# Side-chain choices in a minibinder for an ArsR-type domain

How does a small protein grip a surface with little hydrophobic bulk to offer? This site on an HTH arsR-type domain-containing protein combines a helical face, where small and polar residues lie among a few nonpolar ones, with neighboring strands. A binder must fit that uneven surface while compensating any polar groups it takes out of water.

Target sequence: MPRSTAVANPTPPAPPPEHAIDMLRDSAAQACAVLKAMAHEDRLLLLCQLTQGERNVGELETLVGLHQPSLSQHLGVLRDEGLVATRREGKYIYYRLASAEVVQIMRTLWSLYCGKALPPS

Starting minibinder, 88 residues: DPNEKVEYIREVLGKTYTFVWRAESPSSLLVFDENGNFLMMLQPDREDPDDFDANGPSVDDEELIEELIKVAKELFDIIKEEYPEAFQ

Here is the predicted structure of the unmutated complex.
């Protein structure tokens, strides 16, 4: 890396190198928020179904066997953490995965716990 | 606090509804009728906060949905003032 570039201007402050632990702490907080949002059997099952494509709420209810309001509560948690996104099509709301990190985590969990909570990849 | 849960009771078109907000899902309101039946979840669109998604078992009555969304907008104003940390 070239030293001291001409870009030492007032862009949003980057953490200085001597504050490396603060940068790691920020990354840990982001990862922890993702893990907390995933830490539920039903949410893991929902995420697994969404790896296979967009689903509306009725399809997810059938595929996962969840009932309302639990299904909507879980989808709300996932959406607020940015793990899923919504798309409106007529009167239907479709959910899709919105995080490449979640796909990688789900693949790892499947590899470790094959045949328990998650379908095969 | 991610376990925070708040209920708001409002009369809409002559009937009573309960709106449930949970801090773990701050952009969502769950709507129940006066018998406790879950009707729908209301969420503002991420790009247009005046546009709401309504989904759930009881989304066939467009007039009711419009009025419930008006109440949800007012409630989110109250909730954001009361729990600003949830909307960081």
């Amino acid at each position: 890396m070239p030293r001291s570039t001409a870009v030492a201007n007032p862009t949003p402050p980057a953490p200085p190198p001597e504050h490396a632990i603060d940068m790691l702490r920020d990354s840990a907080a982001q990862a922890c928020a993702v893990l907390k949002a995933m830490a539920h059997e039903d949410r893991l099952l929902l995420l697994c179904q969404l790896t296979q494509g967009e689903r509306n709420v009725g399809e997810l209810e059938t595929l996962v066997g969840l009932h309302q309001p639990s299904l909507s509560q879980h989808l709300g948690v996932l959406r607020d953490e940015g793990l899923v996104a919504t798309r409106r099509e007529g009167k239907y709301i479709y959910y899709r995965l919105a995080s490449a990190e979640v796909v990688q985590i789900m693949r790892t969990l499947w590899s470790l716990y094959c045949g328990k909570a998650l379908p095969p990849s | 606090d991610p376990n925070e849960k708040v209920e708001y009771i409002r009369e809409v078109l002559g009937k009573t509804y309960t709106f449930v907000w949970r801090a773990e899902s701050p952009s969502s309101l769950l709507v129940f009728d006066e018998n406790g039946n879950f009707l729908m979840m209301l969420q503002p669109d991420r790009e247009d906060p005046d546009d709401f998604d309504a989904n759930g078992p009881s989304v066939d009555d467009e007039e009711l949905i419009e009025e419930l969304i008006k109440v949800a907008k007012e409630l989110f104003d109250i909730i954001k003032e009361e729990y600003p940390e949830a909307f960081q």

All structures and binding outcomes here are computed, and none is measured in the laboratory.

In the starting model, the binder's strands and loops lie against the target helix from P69 to D80, while binder D53 and N55 reach target I93 on a strand. Each trial mutates the working design, the best so far, and is compared with it. Mutations always refer to the binder.

## Trial 1: P44Q

With P44Q, the modelled interaction gets stronger. The proline, in the binder's fourth strand, hydrogen-bonds through its backbone to target R79, whereas glutamine only grazes that residue here. The contacts do not explain the gain, though restoring the backbone NH that proline lacks may suit the strand. Q44 joins the working design.

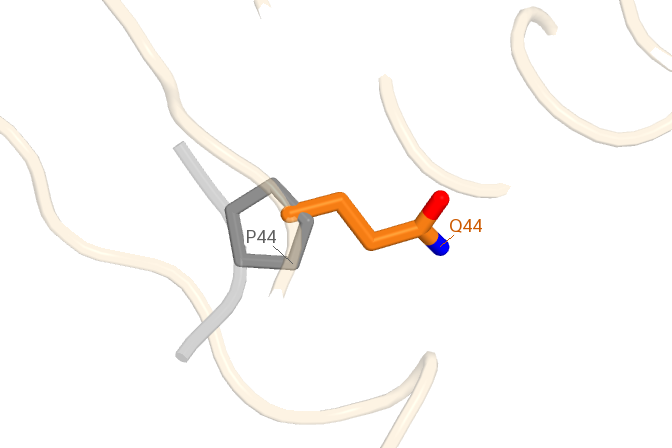
P44Q, with the old side chain gray and the new one orange; target residues, blue in these close-ups, are too distant to appear here. In every panel, a dashed line is a polar contact in that particular model; the text goes by what most predictions agree on, which may be fewer bonds.

## Trial 2: I9T

I9T leaves the prediction about level. Neither isoleucine nor the smaller, more polar threonine keeps contact with the target from this spot in the first strand, which may explain the indifference. The working design stays as it is.

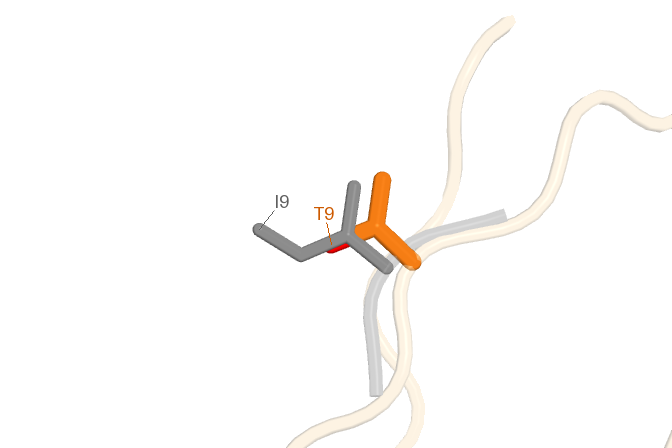
I9T, with no target residue near enough to be drawn.

## Trial 3: S25K

S25K is strongly disfavored by the calculation. The loop serine nestles against target G76 and V77, but the lysine variant cannot be placed reliably. Glycine lets a partner approach a helix closely, so there is probably too little room for a long, charged side chain.

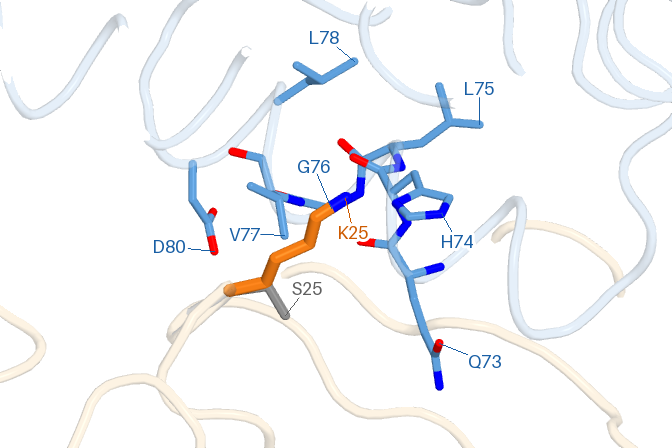
S25K laid onto the working design's pose, near target G76, V77 and D80.

## Trial 4: I9T and F52I

Together, I9T and F52I make no appreciable difference to predicted binding, and neither is kept. Binder position 9 still has no lasting target contact. In the fifth strand, F52 hydrogen-bonds to target R88, while isoleucine only brushes it. That bond comes from the backbone, and the ring itself appears dispensable.

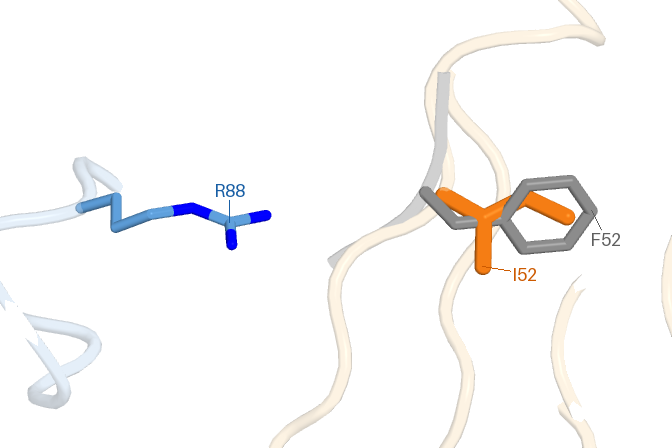
F52I beside target R88.

## Trial 5: F38V

F38V gives a far poorer predicted binder. From its loop, the phenylalanine covers target Q68, P69 and S72; with valine, no dependable bound arrangement emerges. Both side chains are hydrophobic, so the likely problem is that short, branched valine cannot match the ring's reach and area.

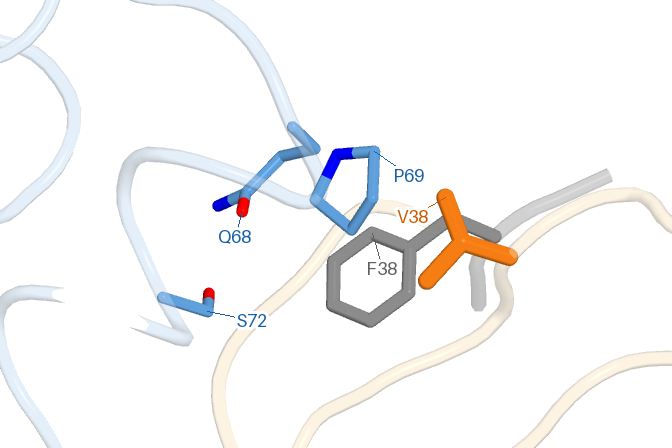
F38V with target Q68, P69 and S72.

## Trial 6: L30F

The modelled interaction holds about steady with L30F. Leucine in the third strand rests on target Q73, and phenylalanine extends that contact to target S72. The larger ring seems to fit, but touching more surface brings no clear advantage, so L30 stays.

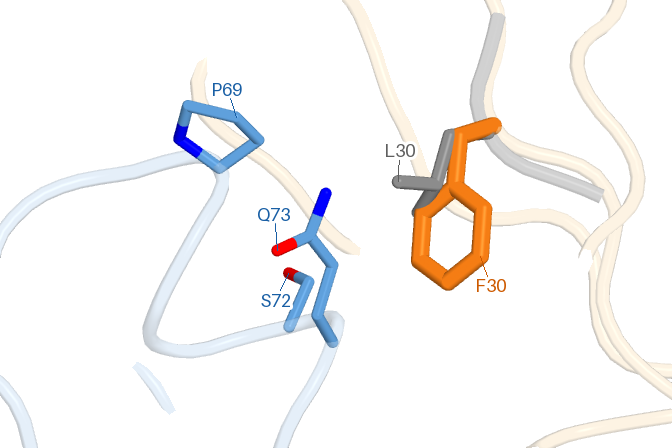
L30F near target P69, S72 and Q73.

## Trial 7: L30H

L30H comes out behind in the prediction. Like phenylalanine, histidine reaches both target S72 and Q73, and it adds a hydrogen bond to the Q73 backbone. Meanwhile, binder R22 loses its packing against Q73. Since a ring is tolerated here, that loss or the cost of burying a polar group is a likelier cause than size.

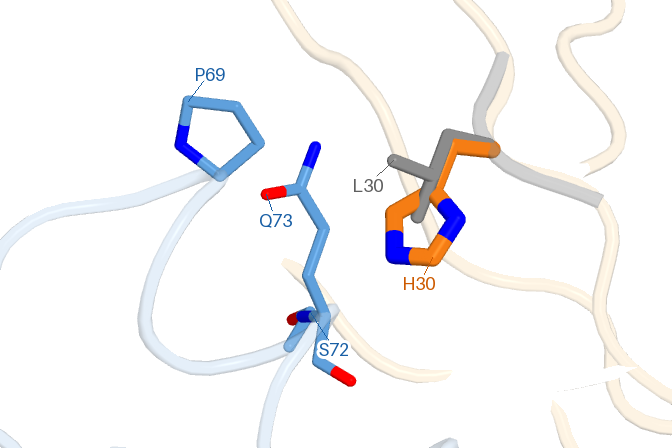
L30H near target P69, S72 and Q73.

## Trial 8: E24Y

The E24Y variant is expected to be a much weaker binder. Tyrosine preserves the loop glutamate's contact with target V77, but neighboring binder S25 no longer packs against target G76 and V77. Hydrogen bonds appear from binder S25 to target D80 and from binder N55 to target S72. The bulky ring may disturb the loop's close fit more than those bonds can repay.

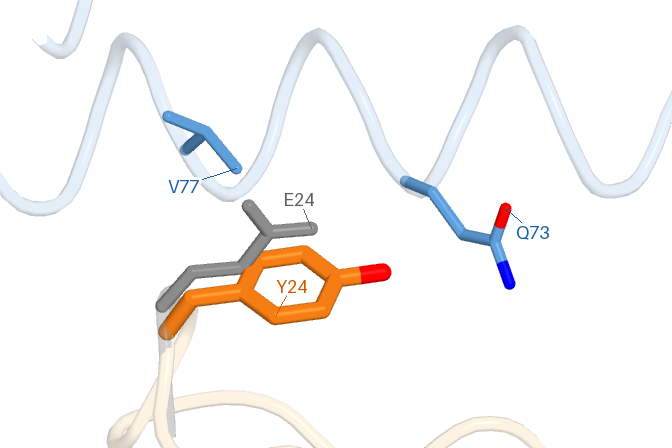
E24Y alongside target Q73 and V77.

## Trial 9: R22K and F38M

When R22K is paired with F38M, the modelled interaction gets weaker. Arginine in the second strand lies against target Q73 and hydrogen-bonds to its backbone, whereas lysine hardly reaches it. Methionine retains the phenylalanine's contacts with target Q68, P69 and S72, but is flexible where the ring is flat and rigid. Either mutation could be responsible.

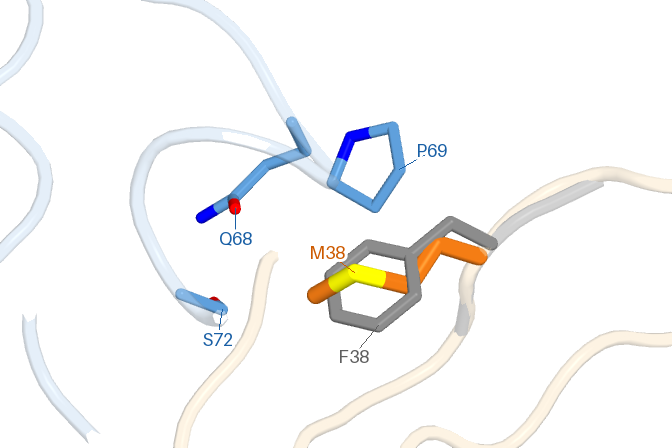
F38M with target Q68, P69 and S72.

## Trial 10: N55Y

The calculation disfavors N55Y. Asparagine in the fifth strand meets target V57 and I93, while tyrosine keeps only V57. Elsewhere, binder F38 loses contact with target S72, and binder M41 with target G76. These wider losses suggest that the large ring shifts how the binder sits.

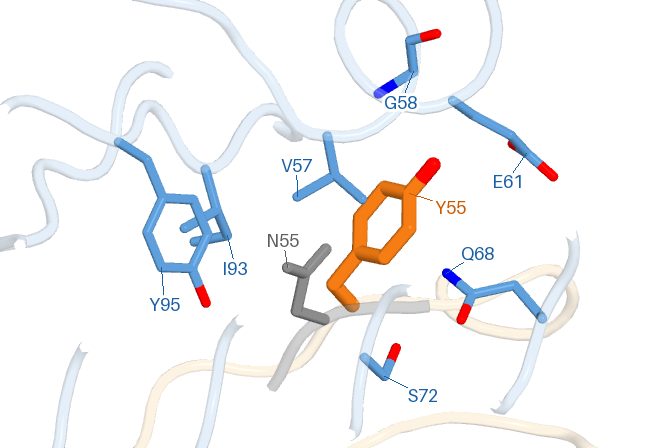
N55Y among target residues including V57, S72, I93 and Y95.

## Trial 11: F38T and Q43W

F38T with Q43W falls far behind in the prediction. Beforehand, binder F38 covers the start of the target helix, and Q43, in the fourth strand, lies against target R79 and hydrogen-bonds to target Y95. The variant has no trustworthy placement. Losing the F38 ring recalls F38V, but tryptophan might also crowd the interface, and the effects cannot be separated.

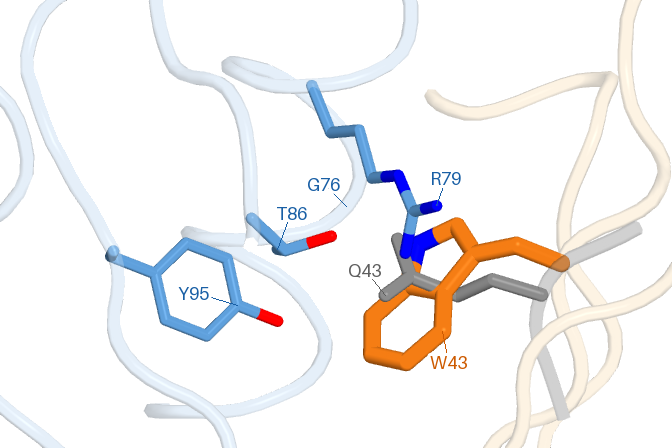
Q43W with target G76, R79, T86 and Y95.

## Trial 12: D53Y and N55I

D53Y and N55I, both in the fifth strand, roughly tie with the working design in the prediction. Tyrosine gives up the aspartate's hydrogen bond to target T86 and salt bridge to target R88, instead packing along T86 to R88 while keeping target I93. Isoleucine adds target Y95 to the asparagine's contacts with V57 and I93.

Elsewhere, binder S25 gains hydrogen bonds to target G76 and D80, and binder P57 meets target Q68. Binder F32 leaves target P69, and binder Q43 loses its bond to Y95. Gains and losses plausibly cancel, and the pair is not retained.

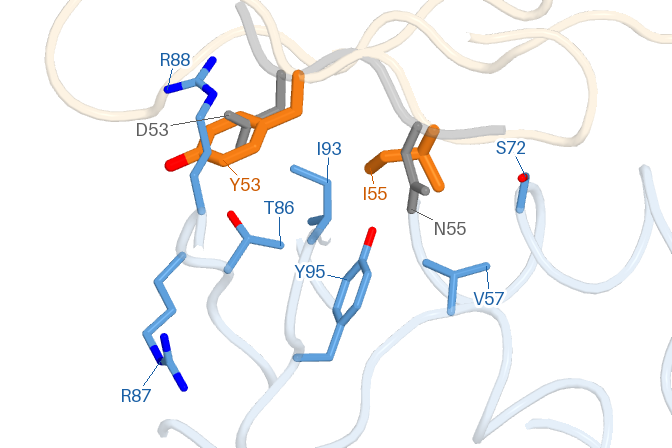
D53Y and N55I near target V57, T86, R88, I93 and Y95.

## Trial 13: R22H

Predicted binding is essentially unchanged by R22H. Histidine still packs against target Q73 but lacks the arginine's hydrogen bond to its backbone, suggesting that this bond is not essential. The working design keeps R22.

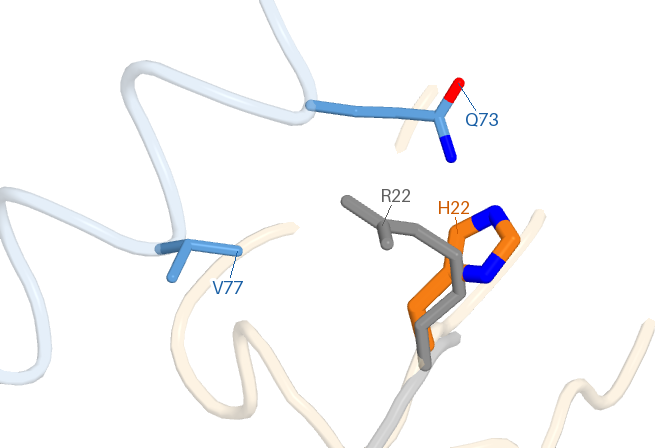
R22H beside target Q73 and V77.

## Trial 14: F38Y and M41S

Combining F38Y and M41S yields a poorer predicted binder. Tyrosine stays against target Q68 and P69 and replaces packing on target S72 with a hydrogen bond. In the fourth strand, methionine covers target S72 and G76, while serine scarcely reaches S72. Serine may leave a gap over the glycine, although the tyrosine hydroxyl could also carry a cost.

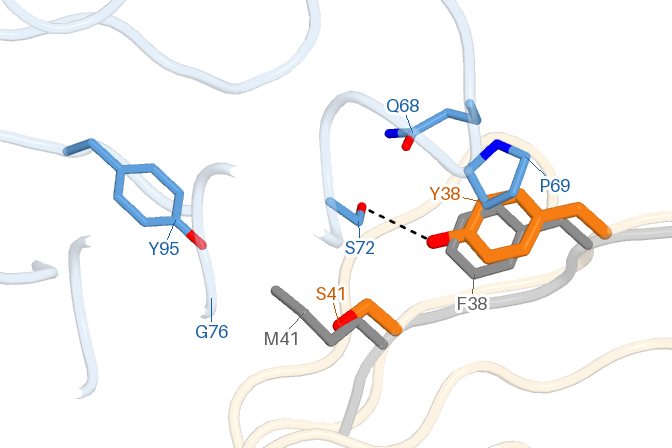
F38Y and M41S with target Q68, P69, S72, G76 and Y95.

## Trial 15: I9T and Q43M

With I9T and Q43M, the modelled interaction gets much stronger, and both enter the working design. Binder position 9 again makes no stable target contact. Methionine keeps the glutamine's packing against target R79 but drops its hydrogen bond to target Y95, while binder S25 gains bonds to target D80 and the G76 backbone.

Since I9T alone changes little, the comparison points to Q43M. Its flexible, nonpolar side chain may better suit the hydrocarbon stem of the target arginine. The S25 bonds are unlikely to be the whole explanation, as they also appear in trial 12.

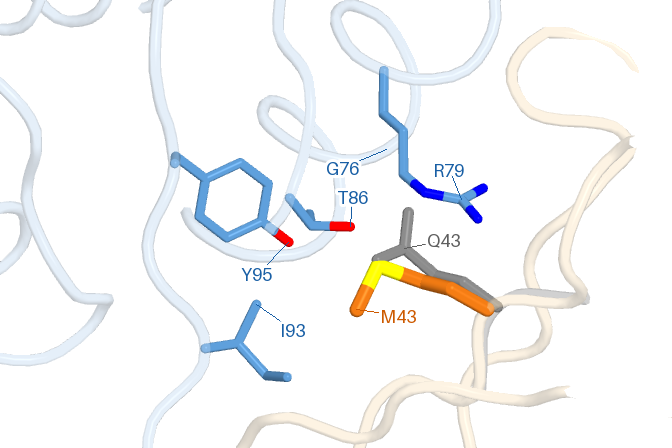
Q43M with target G76, R79, T86, I93 and Y95.

## Trial 16: A54R

A54R comes out ahead in the prediction and is carried forward. At this fifth-strand position, alanine and arginine alike only skim target I93. Binder N55 exchanges packing on I93 for target Y95, binder F38 loses contact with target S72, and binder D60 loses a salt bridge to target K91. These shifts offer no clear reason for the gain.

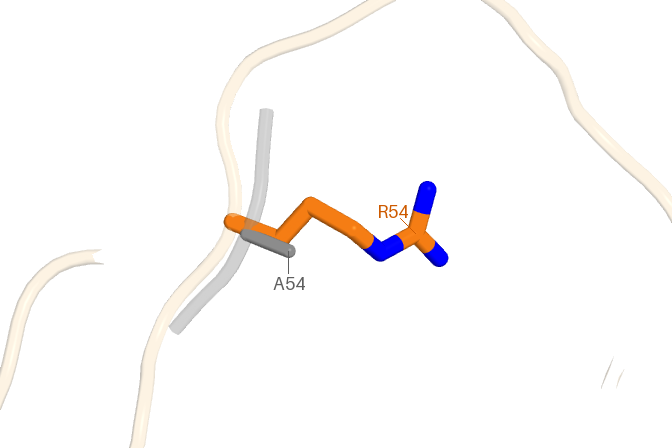
A54R, with no target residue near enough to be drawn.

## The resulting design

The best design overall carries I9T, Q43M, P44Q and A54R. It is expected to be a much stronger binder than the start, and its interface is predicted with confidence.

Final sequence: DPNEKVEYTREVLGKTYTFVWRAESPSSLLVFDENGNFLMMLMQDREDPDDFDRNGPSVDDEELIEELIKVAKELFDIIKEEYPEAFQ

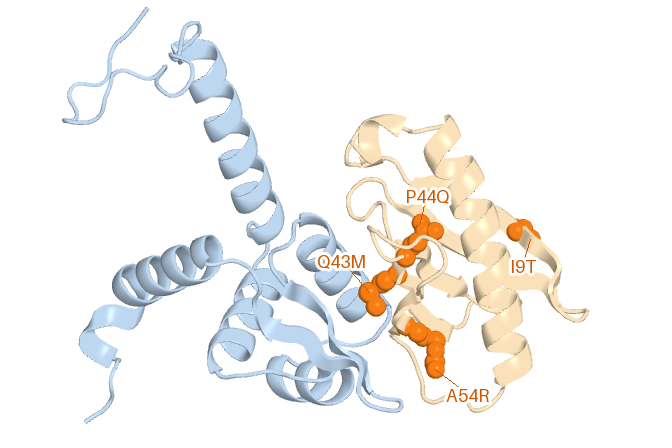
The whole final complex, with the target pale blue, the binder pale orange and side chains that differ from the start as orange spheres.

## What this target wants from a binder

Along the target helix, the predictions favor a close fit: small binder S25 against target G76 and V77, aromatic binder F38 over target Q68 and P69, and flexible, nonpolar binder M43 against target R79. Binder M41 covers target S72 and G76, though it is never varied alone. Near target Q73, binder position 30 accepts leucine or phenylalanine, and position 22 accepts arginine or histidine.

Facing the target strands, the binder's polar D53 and N55 fare about as well as a tyrosine and isoleucine pair. Binder Q44 and R54 are also favored, possibly through indirect effects.

The calculations argue against lysine at binder position 25, tyrosine at 24 or 55, histidine at 30 and valine at 38. Every variant that replaces F38 falls behind, although most carry another mutation. Overall, the predictions favor preserving snug packing on the helix over adding hydrogen bonds at its expense.